Refining a Minibinder against a Phage Gp13 Family Protein

The target is a phage protein Gp13 family protein from unclassified Mesorhizobium, and the sequence shown may be only one domain of it.

Target sequence: MSPEAVLPLLVQQGNYVWAGIDENGECFGLFGVDPVKGPGGHLGIVWMVTTDDIFKHRRDLLKLAPKWLDRLHKVRPLLGNHIDARNTTHIRWLRRMGFSFLRTHAEFGVEKRPFHEFARLR

Starting design, a 66-residue minibinder: MTFLERLKERALRKARTDHNREIIRRAYRMIKKADKIYIISGLPTDDFLAKLFDALATRPVEKIIL

Computed backbone of the complex, before any changes:
């Protein structure tokens, strides 16, 4: 198998985690996408874990976002999830990265809290 | 040993590379010292944190260095 064939295959098969690392070597965020298995597998479930420190880096992350989003879309052409409406930090990031906010589910999940459905098509 | 520390130690034993182990340690420090953690899929439940650390041990991890 050629190196070129192996690299695209690994990207398509891998469920990468991305770690944001600041100038001091400290992590400020963890990001990923989980492909949905089974029929109609065009959806990748995106997730993020951050602290408030991400605000220090928002301009630099926005500069990197086009290449990073291209990497995410190599996992799946449709990226999405549901987000707690109270999570304004991640909502702002999703908007700036080009995600659209769709339906709001007023009583979502076991906690019955408002959640926004969001998505980005390649 | 705290619950978060147990998750870190379990993940360190499961990880196959020094790269993944280093990221596990950095993630642990971030979560341990944070006043507030923001998670897309809801609250930072014990179940979510367990799945997170398992992912850090078993998945390829790429750095975004600013």
């Amino acid at each position: 198998m050629s190196p070129e064939a192996v690299l695209p295959l690994l990207v398509q098969q891998g469920n990468y985690v991305w770690a944001g690392i600041d100038e001091n070597g400290e992590c400020f965020g963890l990001f990923g996408v989980d492909p949905v298995k089974g029929p109609g597998g065009h959806l990748g479930i995106v997730w993020m874990v951050t602290t408030d420190d991400i605000f220090k880096h928002r301009r630099d992350l926005l500069k990197l976002a086009p290449k990073w989003l291209d990497r995410l879309h190599k996992v799946r052409p449709l990226l999405g999830n549901h987000i707690d409406a109270r999570n304004t930090t991640h909502i702002r990031w999703l908007r700036r990265m080009g995600f659209s906010f769709l339906r709001t589910h007023a009583e979502f999940g076991v906690e019955k809290r408002p959640f926004h459905e969001f998505a980005r098509l390649r | 040993m705290t619950f978060l520390e147990r998750l870190k130690e379990r993940a360190l034993r499961k990880a196959r590379t020094d790269h993944n182990r280093e990221i596990i340690r950095r993630a642990y420090r971030m979560i341990k010292k944070a006043d507030k953690i923001y998670i897309i899929s809801g609250l930072p439940t014990d179940d979510f944190l367990a799945k997170l650390f398992d992912a850090l041990a078993t998945r390829p991890v790429e750095k975004i260095i600013l």

Every structure and every binding effect described here is computed by structure prediction; none has been measured.

Basically, Lys51His is predicted to push binding upward, by a clear margin, relative to the starting design, which serves as the first parent sequence. Residue 51 lies on the binder's third helix. Lysine has no steady contact with the target there, whereas histidine hydrogen-bonds to the target's Asp34. The binder's Met30 also gains packing on Val49 of the target. The new polar contact with an acidic residue plausibly accounts for the gain. The mutation is kept, and the His51 design becomes the parent sequence.

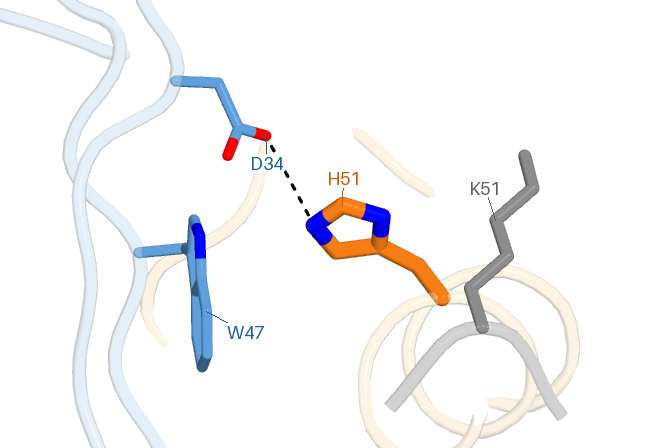
Close-up of Lys51His, with the old side chain in gray, the new one in orange, and the target's Asp34 and Trp47 in blue. Each close-up shows one of several predicted models, with close polar atoms joined by dashes; the description keeps to bonds found in a majority of the models.

The predicted binding outcome for Met30Leu/Leu56Phe/Val61Glu, with the parent sequence as the point of comparison, is a large loss. In the parent, Met30 on helix 2 packs against the target's Cys27, Phe28, Val49 and Thr51; Leu56 on helix 3 covers the target's Leu30; and Val61 on the second strand rests on Val17. The mutant has no reliably modelled placement on the target, so its new contacts cannot be read. All three mutations fall at nonpolar contacts, and Glu61 would bring a charge to one of them, but nothing here separates their effects. The parent sequence stands.

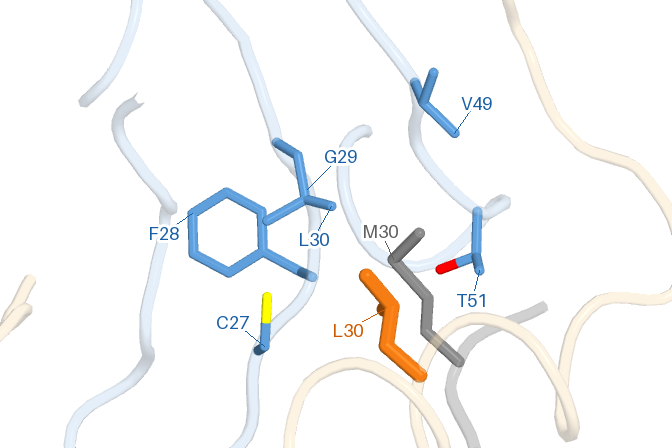
Close-up of Met30Leu with the target's Cys27, Phe28, Gly29, Leu30, Val49 and Thr51.

With Ala34Glu, the binder is expected to bind far less tightly. Ala34 sits in the loop after helix 2, where its small side chain packs on the target's Thr51. With glutamate there, the prediction again fails to settle on a dependable arrangement. A likely reason is that the side chain is both larger and negatively charged, while Thr51 is followed in the target by two aspartates, Asp52 and Asp53. The mutation is dropped.

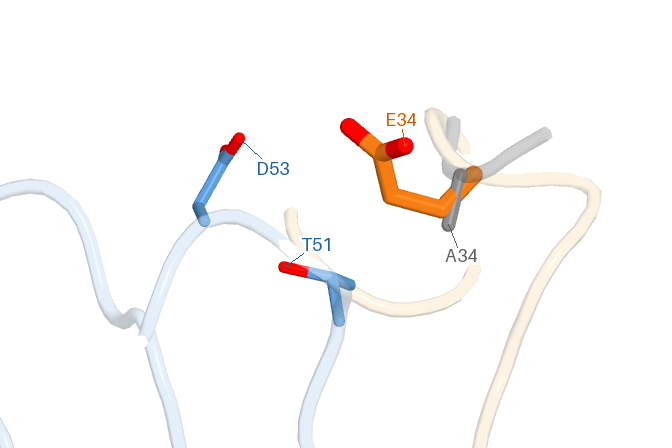
Close-up of Ala34Glu with the target's Thr51 and Asp53.

When Phe48His/Ala55Asp/Ile65Val is applied, contact with the target should, by prediction, weaken severely. Phe48, on helix 3, packs on the target's Trp47 and Val49; His48 keeps only Trp47. Ala55, farther along the helix, makes slight contact with Val17 and Trp47, while Asp55 packs on Val17 but lies close to the target's Asp34, a like charge. Residue 65, on strand 2, only grazes Ile21 in either form. Met30 picks up Gly29 and Leu30 of the target, and the binder's Ile37 loses Val49. Charge repulsion and lost nonpolar packing may both contribute, but the mutations are not separated. The parent sequence is retained.

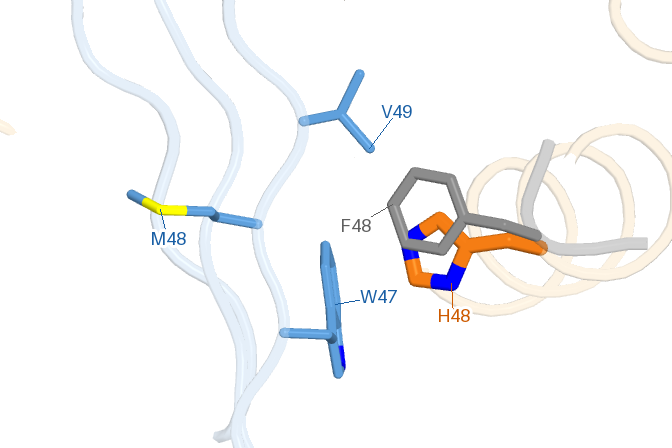
Close-up of Phe48His with the target's Trp47, Met48 and Val49.

Basically, Lys32His/Ile40Val/Leu66Phe is predicted to push binding nowhere. Residue 32, on helix 2, has no steady target contact before or after. On strand 1, Val40 keeps its backbone pairing with Met48 and its packing on Met48, Ile83, His90 and Phe118, losing only Leu94. In the C-terminal loop, Phe66 keeps Leu66's packing on Phe28, His57, Asp60 and Leu61 and adds Gly20. Ile64 gives up the target's Trp68, while Ile65 gains Ile21 and Arg29 packs on Glu26. The substitutions at 40 and 66 largely preserve nonpolar contact, which fits the level result. The parent sequence does not change.

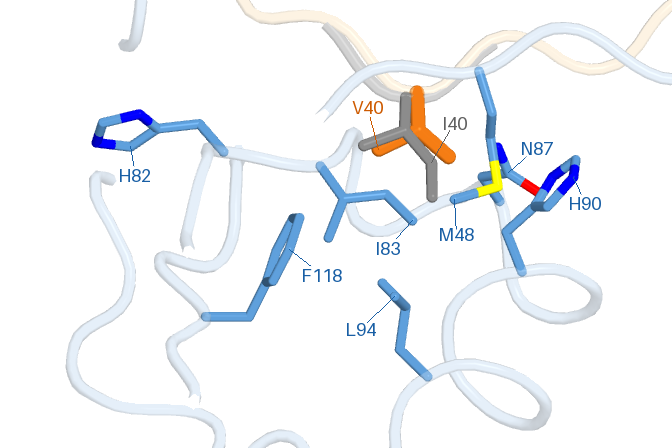
Close-up of Ile40Val with the target's Met48, His82, Ile83, Asn87, His90, Leu94 and Phe118.

The predicted binding outcome for Leu66Phe alone, with the parent sequence as the point of comparison, is a wash. Phe66 holds every contact of Leu66, including the backbone hydrogen bond with Ile21, and extends onto the target's Gly20 and Leu64. Ile65 also packs on Ile21. Both side chains are large and nonpolar, so this pocket probably accepts either; the added contacts bring no visible benefit. Leu66 remains in the parent.

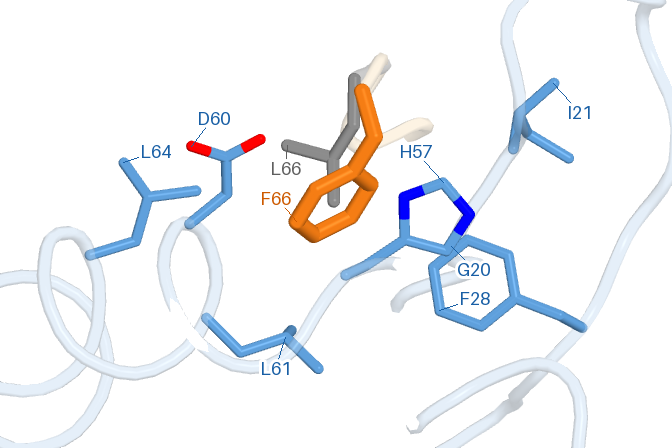
Close-up of Leu66Phe with the target's Gly20, Ile21, Phe28, His57, Asp60, Leu61 and Leu64.

With Arg26Glu, the binder is expected to bind just as tightly. In the parent, the side chain of Arg26, on helix 2, hydrogen-bonds to the backbone of the target's Gly25 and packs on that residue. Glu26 merely brushes Gly25, Glu26 and Cys27 of the target, and the nearby Arg29 loses its salt bridge with the target's Glu26. These contacts would suggest a loss, and they do not explain why none is predicted. The mutation is not carried forward.

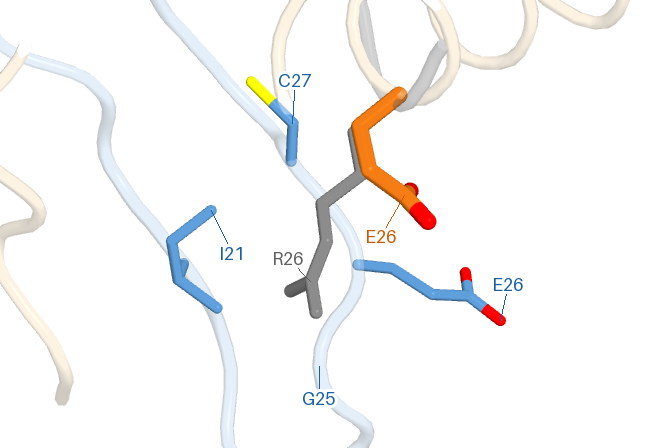
Close-up of Arg26Glu with the target's Ile21, Gly25, Glu26 and Cys27.

When His51Tyr is applied, binding to the target should, by prediction, persist essentially unchanged. This mutant revisits the helix 3 position altered in the first. Tyr51 keeps the hydrogen bond to Asp34, adds another to Trp47, and packs on both. Either side chain can combine hydrogen bonding with an aromatic ring, which may be why the two appear interchangeable. The parent keeps His51.

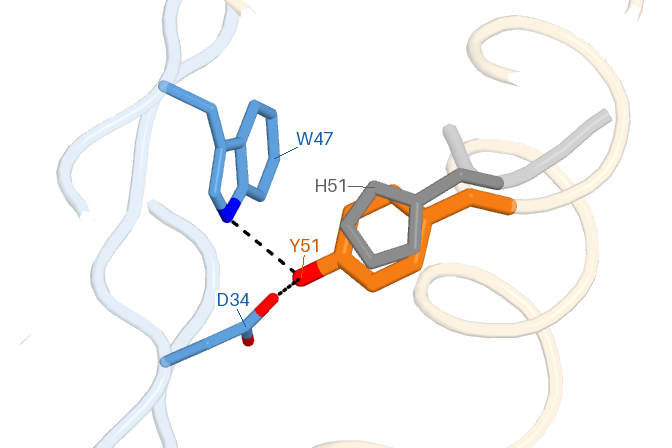
Close-up of His51Tyr with the target's Asp34 and Trp47.

Basically, Tyr38Asn is predicted to push binding nowhere. Tyr38, on strand 1, pairs through its backbone with the target's Thr50, hydrogen-bonds to Asp52, and packs on Thr51, Asp52, Asn87 and His90. Asn38 keeps both the backbone pairing and the hydrogen bond to Asp52 but loses the packing. The surviving polar contacts may be what holds binding level. The parent sequence retains tyrosine.

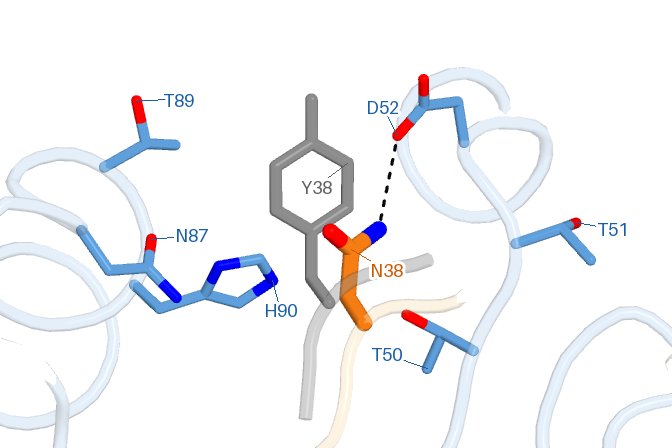
Close-up of Tyr38Asn with the target's Thr50, Thr51, Asp52, Asn87, Thr89 and His90.

The predicted binding outcome for Ile40Val/His51Tyr/Leu66Phe, with the parent sequence as the point of comparison, is a wash. Val40 keeps its backbone pairing with Met48 but gives up packing on His90 and Leu94. Tyr51 here contacts Trp47, by hydrogen bond and packing, and no longer Asp34. Phe66 again adds Gly20, along with a backbone hydrogen bond to the target's Glu23. Ile65 gains Ile21 as Ile64 loses Trp68. Small gains and losses may simply cancel. None of the three mutations is adopted.

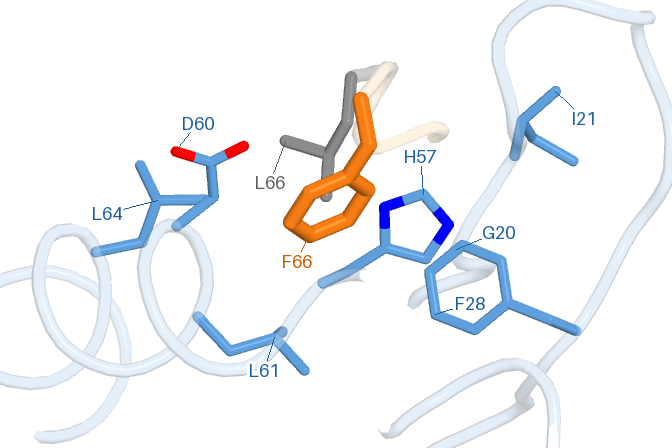
Close-up of Leu66Phe, from the triple mutant, with the target's Gly20, Ile21, Phe28, His57, Asp60, Leu61 and Leu64.

With Ile23Val, the binder is expected to bind just as tightly. Residue 23 lies on helix 2, at the margin of the interface, and either side chain makes only light contact with the target's Ala19 and Leu30. Valine is slightly smaller than isoleucine and equally nonpolar, so a contact this slight has little to lose. The parent sequence is unchanged.

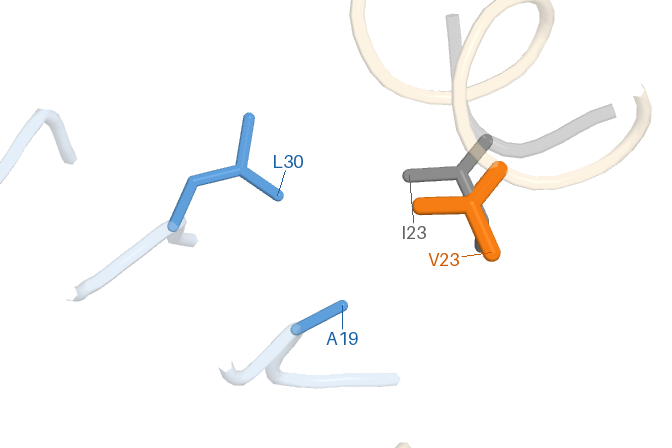
Close-up of Ile23Val with the target's Ala19 and Leu30.

When Phe48Leu is applied, binding to the target should, by prediction, hold steady. Leu48 still packs on both Trp47 and Val49. Elsewhere, Gly42 gains a backbone hydrogen bond to the target's Asn81, Ala55 packs on Trp47, and Ile37 loses Val49. The likely reason for the level result is that leucine, though not aromatic, is still bulky and nonpolar. Phe48 stays in the parent.

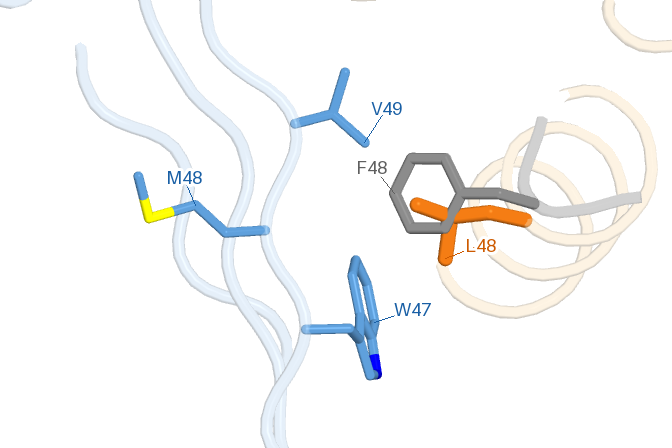
Close-up of Phe48Leu with the target's Trp47, Met48 and Val49.

Basically, Phe48Gln is predicted to push binding sharply downward. Gln48 has no steady contact with the target, so the packing on Trp47 and Val49 disappears. Met30 and Ile37 also lose Val49, and Ile40 loses His90. New packing by Arg26 on Ile21, Ile40 on Trp47 and Ser41 on Phe115 does not make up the difference. A polar side chain is probably a poor partner for this nonpolar patch. The mutation is rejected.

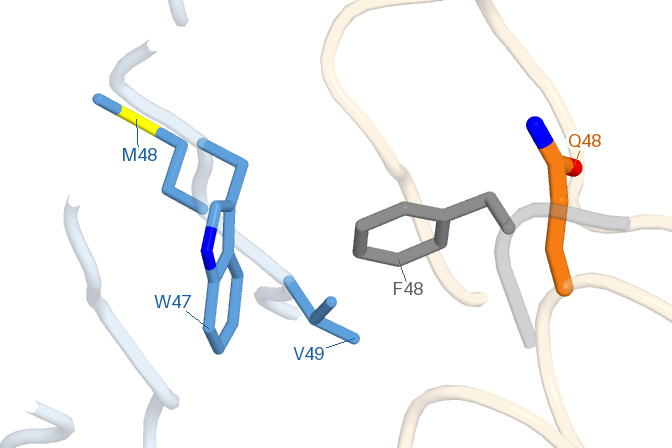
Close-up of Phe48Gln with the target's Trp47, Met48 and Val49.

The predicted binding outcome for Ile23Met/Ile40Ser/Leu66Phe, with the parent sequence as the point of comparison, is a clear gain. Met23 still touches the target only lightly, at Ala19 and Ile21. Ser40 keeps the backbone pairing with Met48 and packing on that residue, gives up Ile83, Leu94 and Phe118, and exchanges packing on His90 for a hydrogen bond to it. The neighboring Ser41 and Gly42 form backbone hydrogen bonds with His82, and Gly42 adds one to Asn81. Phe66 gains Gly20, as before. The new hydrogen bonds may explain the improvement, but Ile23Met and Ile40Ser are never tested apart, and Leu66Phe alone changes nothing. All three mutations enter the parent sequence, alongside His51.

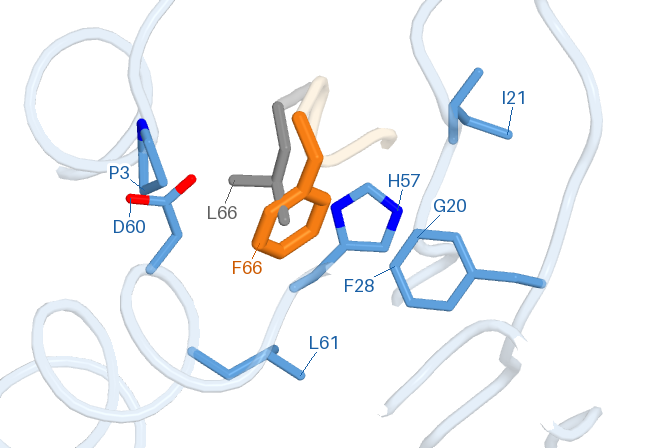
Close-up of Leu66Phe, from the triple mutant, with the target's Pro3, Gly20, Ile21, Phe28, His57, Asp60 and Leu61.

With Val61Trp, the binder is expected to bind less tightly, by a plain margin. Val61 packs on the target's Val17; Trp61 covers Val17 and Ala19. Met23 also gains Ala19, Cys27 and Leu30, while the side chain of Arg59 loses a hydrogen bond to the backbone of Val33. With more packing overall, the contacts do not account for the loss, though tryptophan's much greater bulk may be hard to accommodate. Val61 is restored.

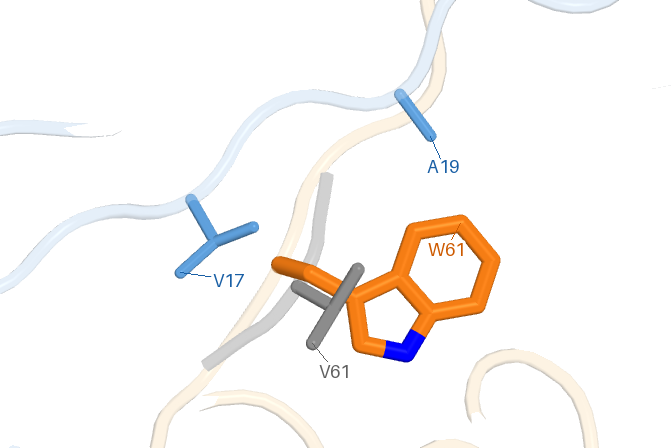
Close-up of Val61Trp with the target's Val17 and Ala19.

When Pro60Glu is applied, binding to the target should, by prediction, stay about the same. Pro60, in the loop before strand 2, packs on Tyr16 and shares a backbone hydrogen bond with Val17. Glu60 only skims Asn15 and Val17, and Arg59 again loses its bond to Val33. Fewer contacts would suggest a weaker mutant, so the level result is unexplained. Proline remains.

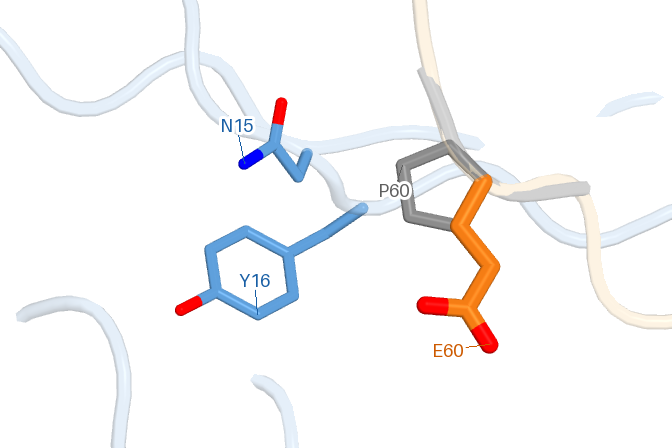
Close-up of Pro60Glu with the target's Asn15 and Tyr16.

Basically, Met30Val is predicted to push binding sharply downward. Val30 keeps Cys27 and Val49, touches Thr50, and loses Phe28 and Thr51. The whole binder shifts on the target: Arg29 loses its salt bridge with Glu26, Tyr38 loses its backbone pairing with Thr50 and its packing on Thr51, and Asp35 comes near the target's Asp52, a like charge. Arg26 packing on Cys27 and Tyr38 on Met48 are the only other new contacts. Valine is shorter than methionine and probably fills the site too poorly to hold the original placement. Met30 is kept.

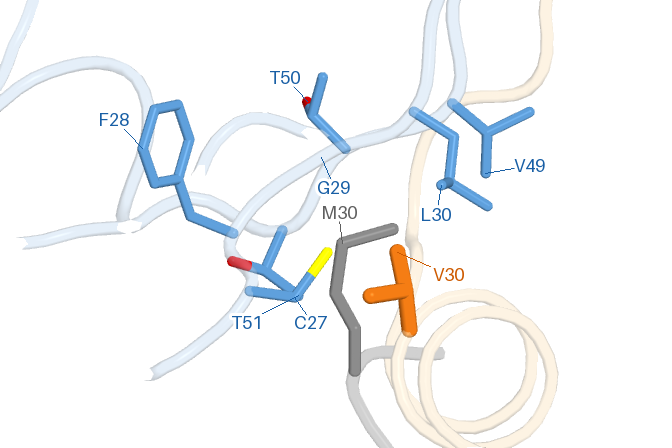
Close-up of Met30Val with the target's Cys27, Phe28, Gly29, Leu30, Val49, Thr50 and Thr51.

The best design overall is therefore the parent sequence as it now stands, carrying Ile23Met/Ile40Ser/Lys51His/Leu66Phe. It is predicted to bind far better than the starting design, and its modelled interface is confident.

Final design: MTFLERLKERALRKARTDHNREMIRRAYRMIKKADKIYISSGLPTDDFLAHLFDALATRPVEKIIF

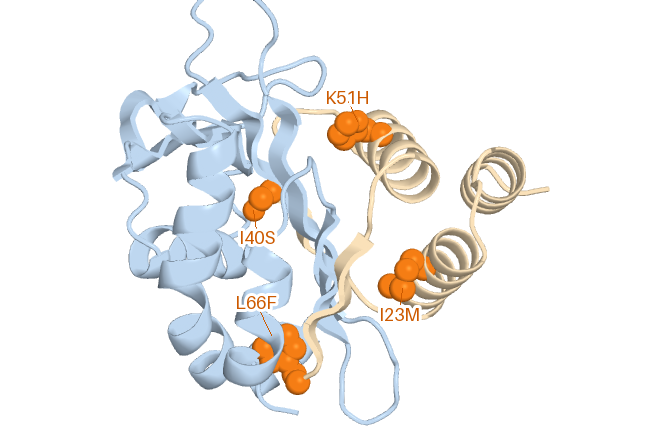
The whole final complex, with the target in pale blue, the binder in pale orange, and the side chains that differ from the starting design as orange spheres.

What the predictions favor for this target is a nonpolar core with polar contacts around it. Position 30 favors methionine, reaching Cys27, Phe28, Val49 and Thr51; valine is too little, and leucine appears only in a failed combination. Position 48 needs a bulky nonpolar side chain against Trp47 and Val49: phenylalanine and leucine serve equally, glutamine does not, and histidine is doubtful because it is tested only alongside other mutations. Position 66 accepts leucine or phenylalanine.

At position 51, histidine or tyrosine suits Asp34 and Trp47, and histidine outperforms lysine. Position 40 tolerates valine, and serine there belongs to a favorable combination, though its own share is unknown. Position 34 favors a small residue such as alanine over glutamate, and position 61 favors valine over tryptophan. Positions 23, 26, 38 and 60 each tolerate the single change tried.

The things to avoid are polar replacements in the core, undersized ones at position 30, and oversized ones at position 61. Negative charge near Asp34 or Asp52 also looks risky, but it is not ruled out everywhere, since glutamate is tolerated at positions 26 and 60.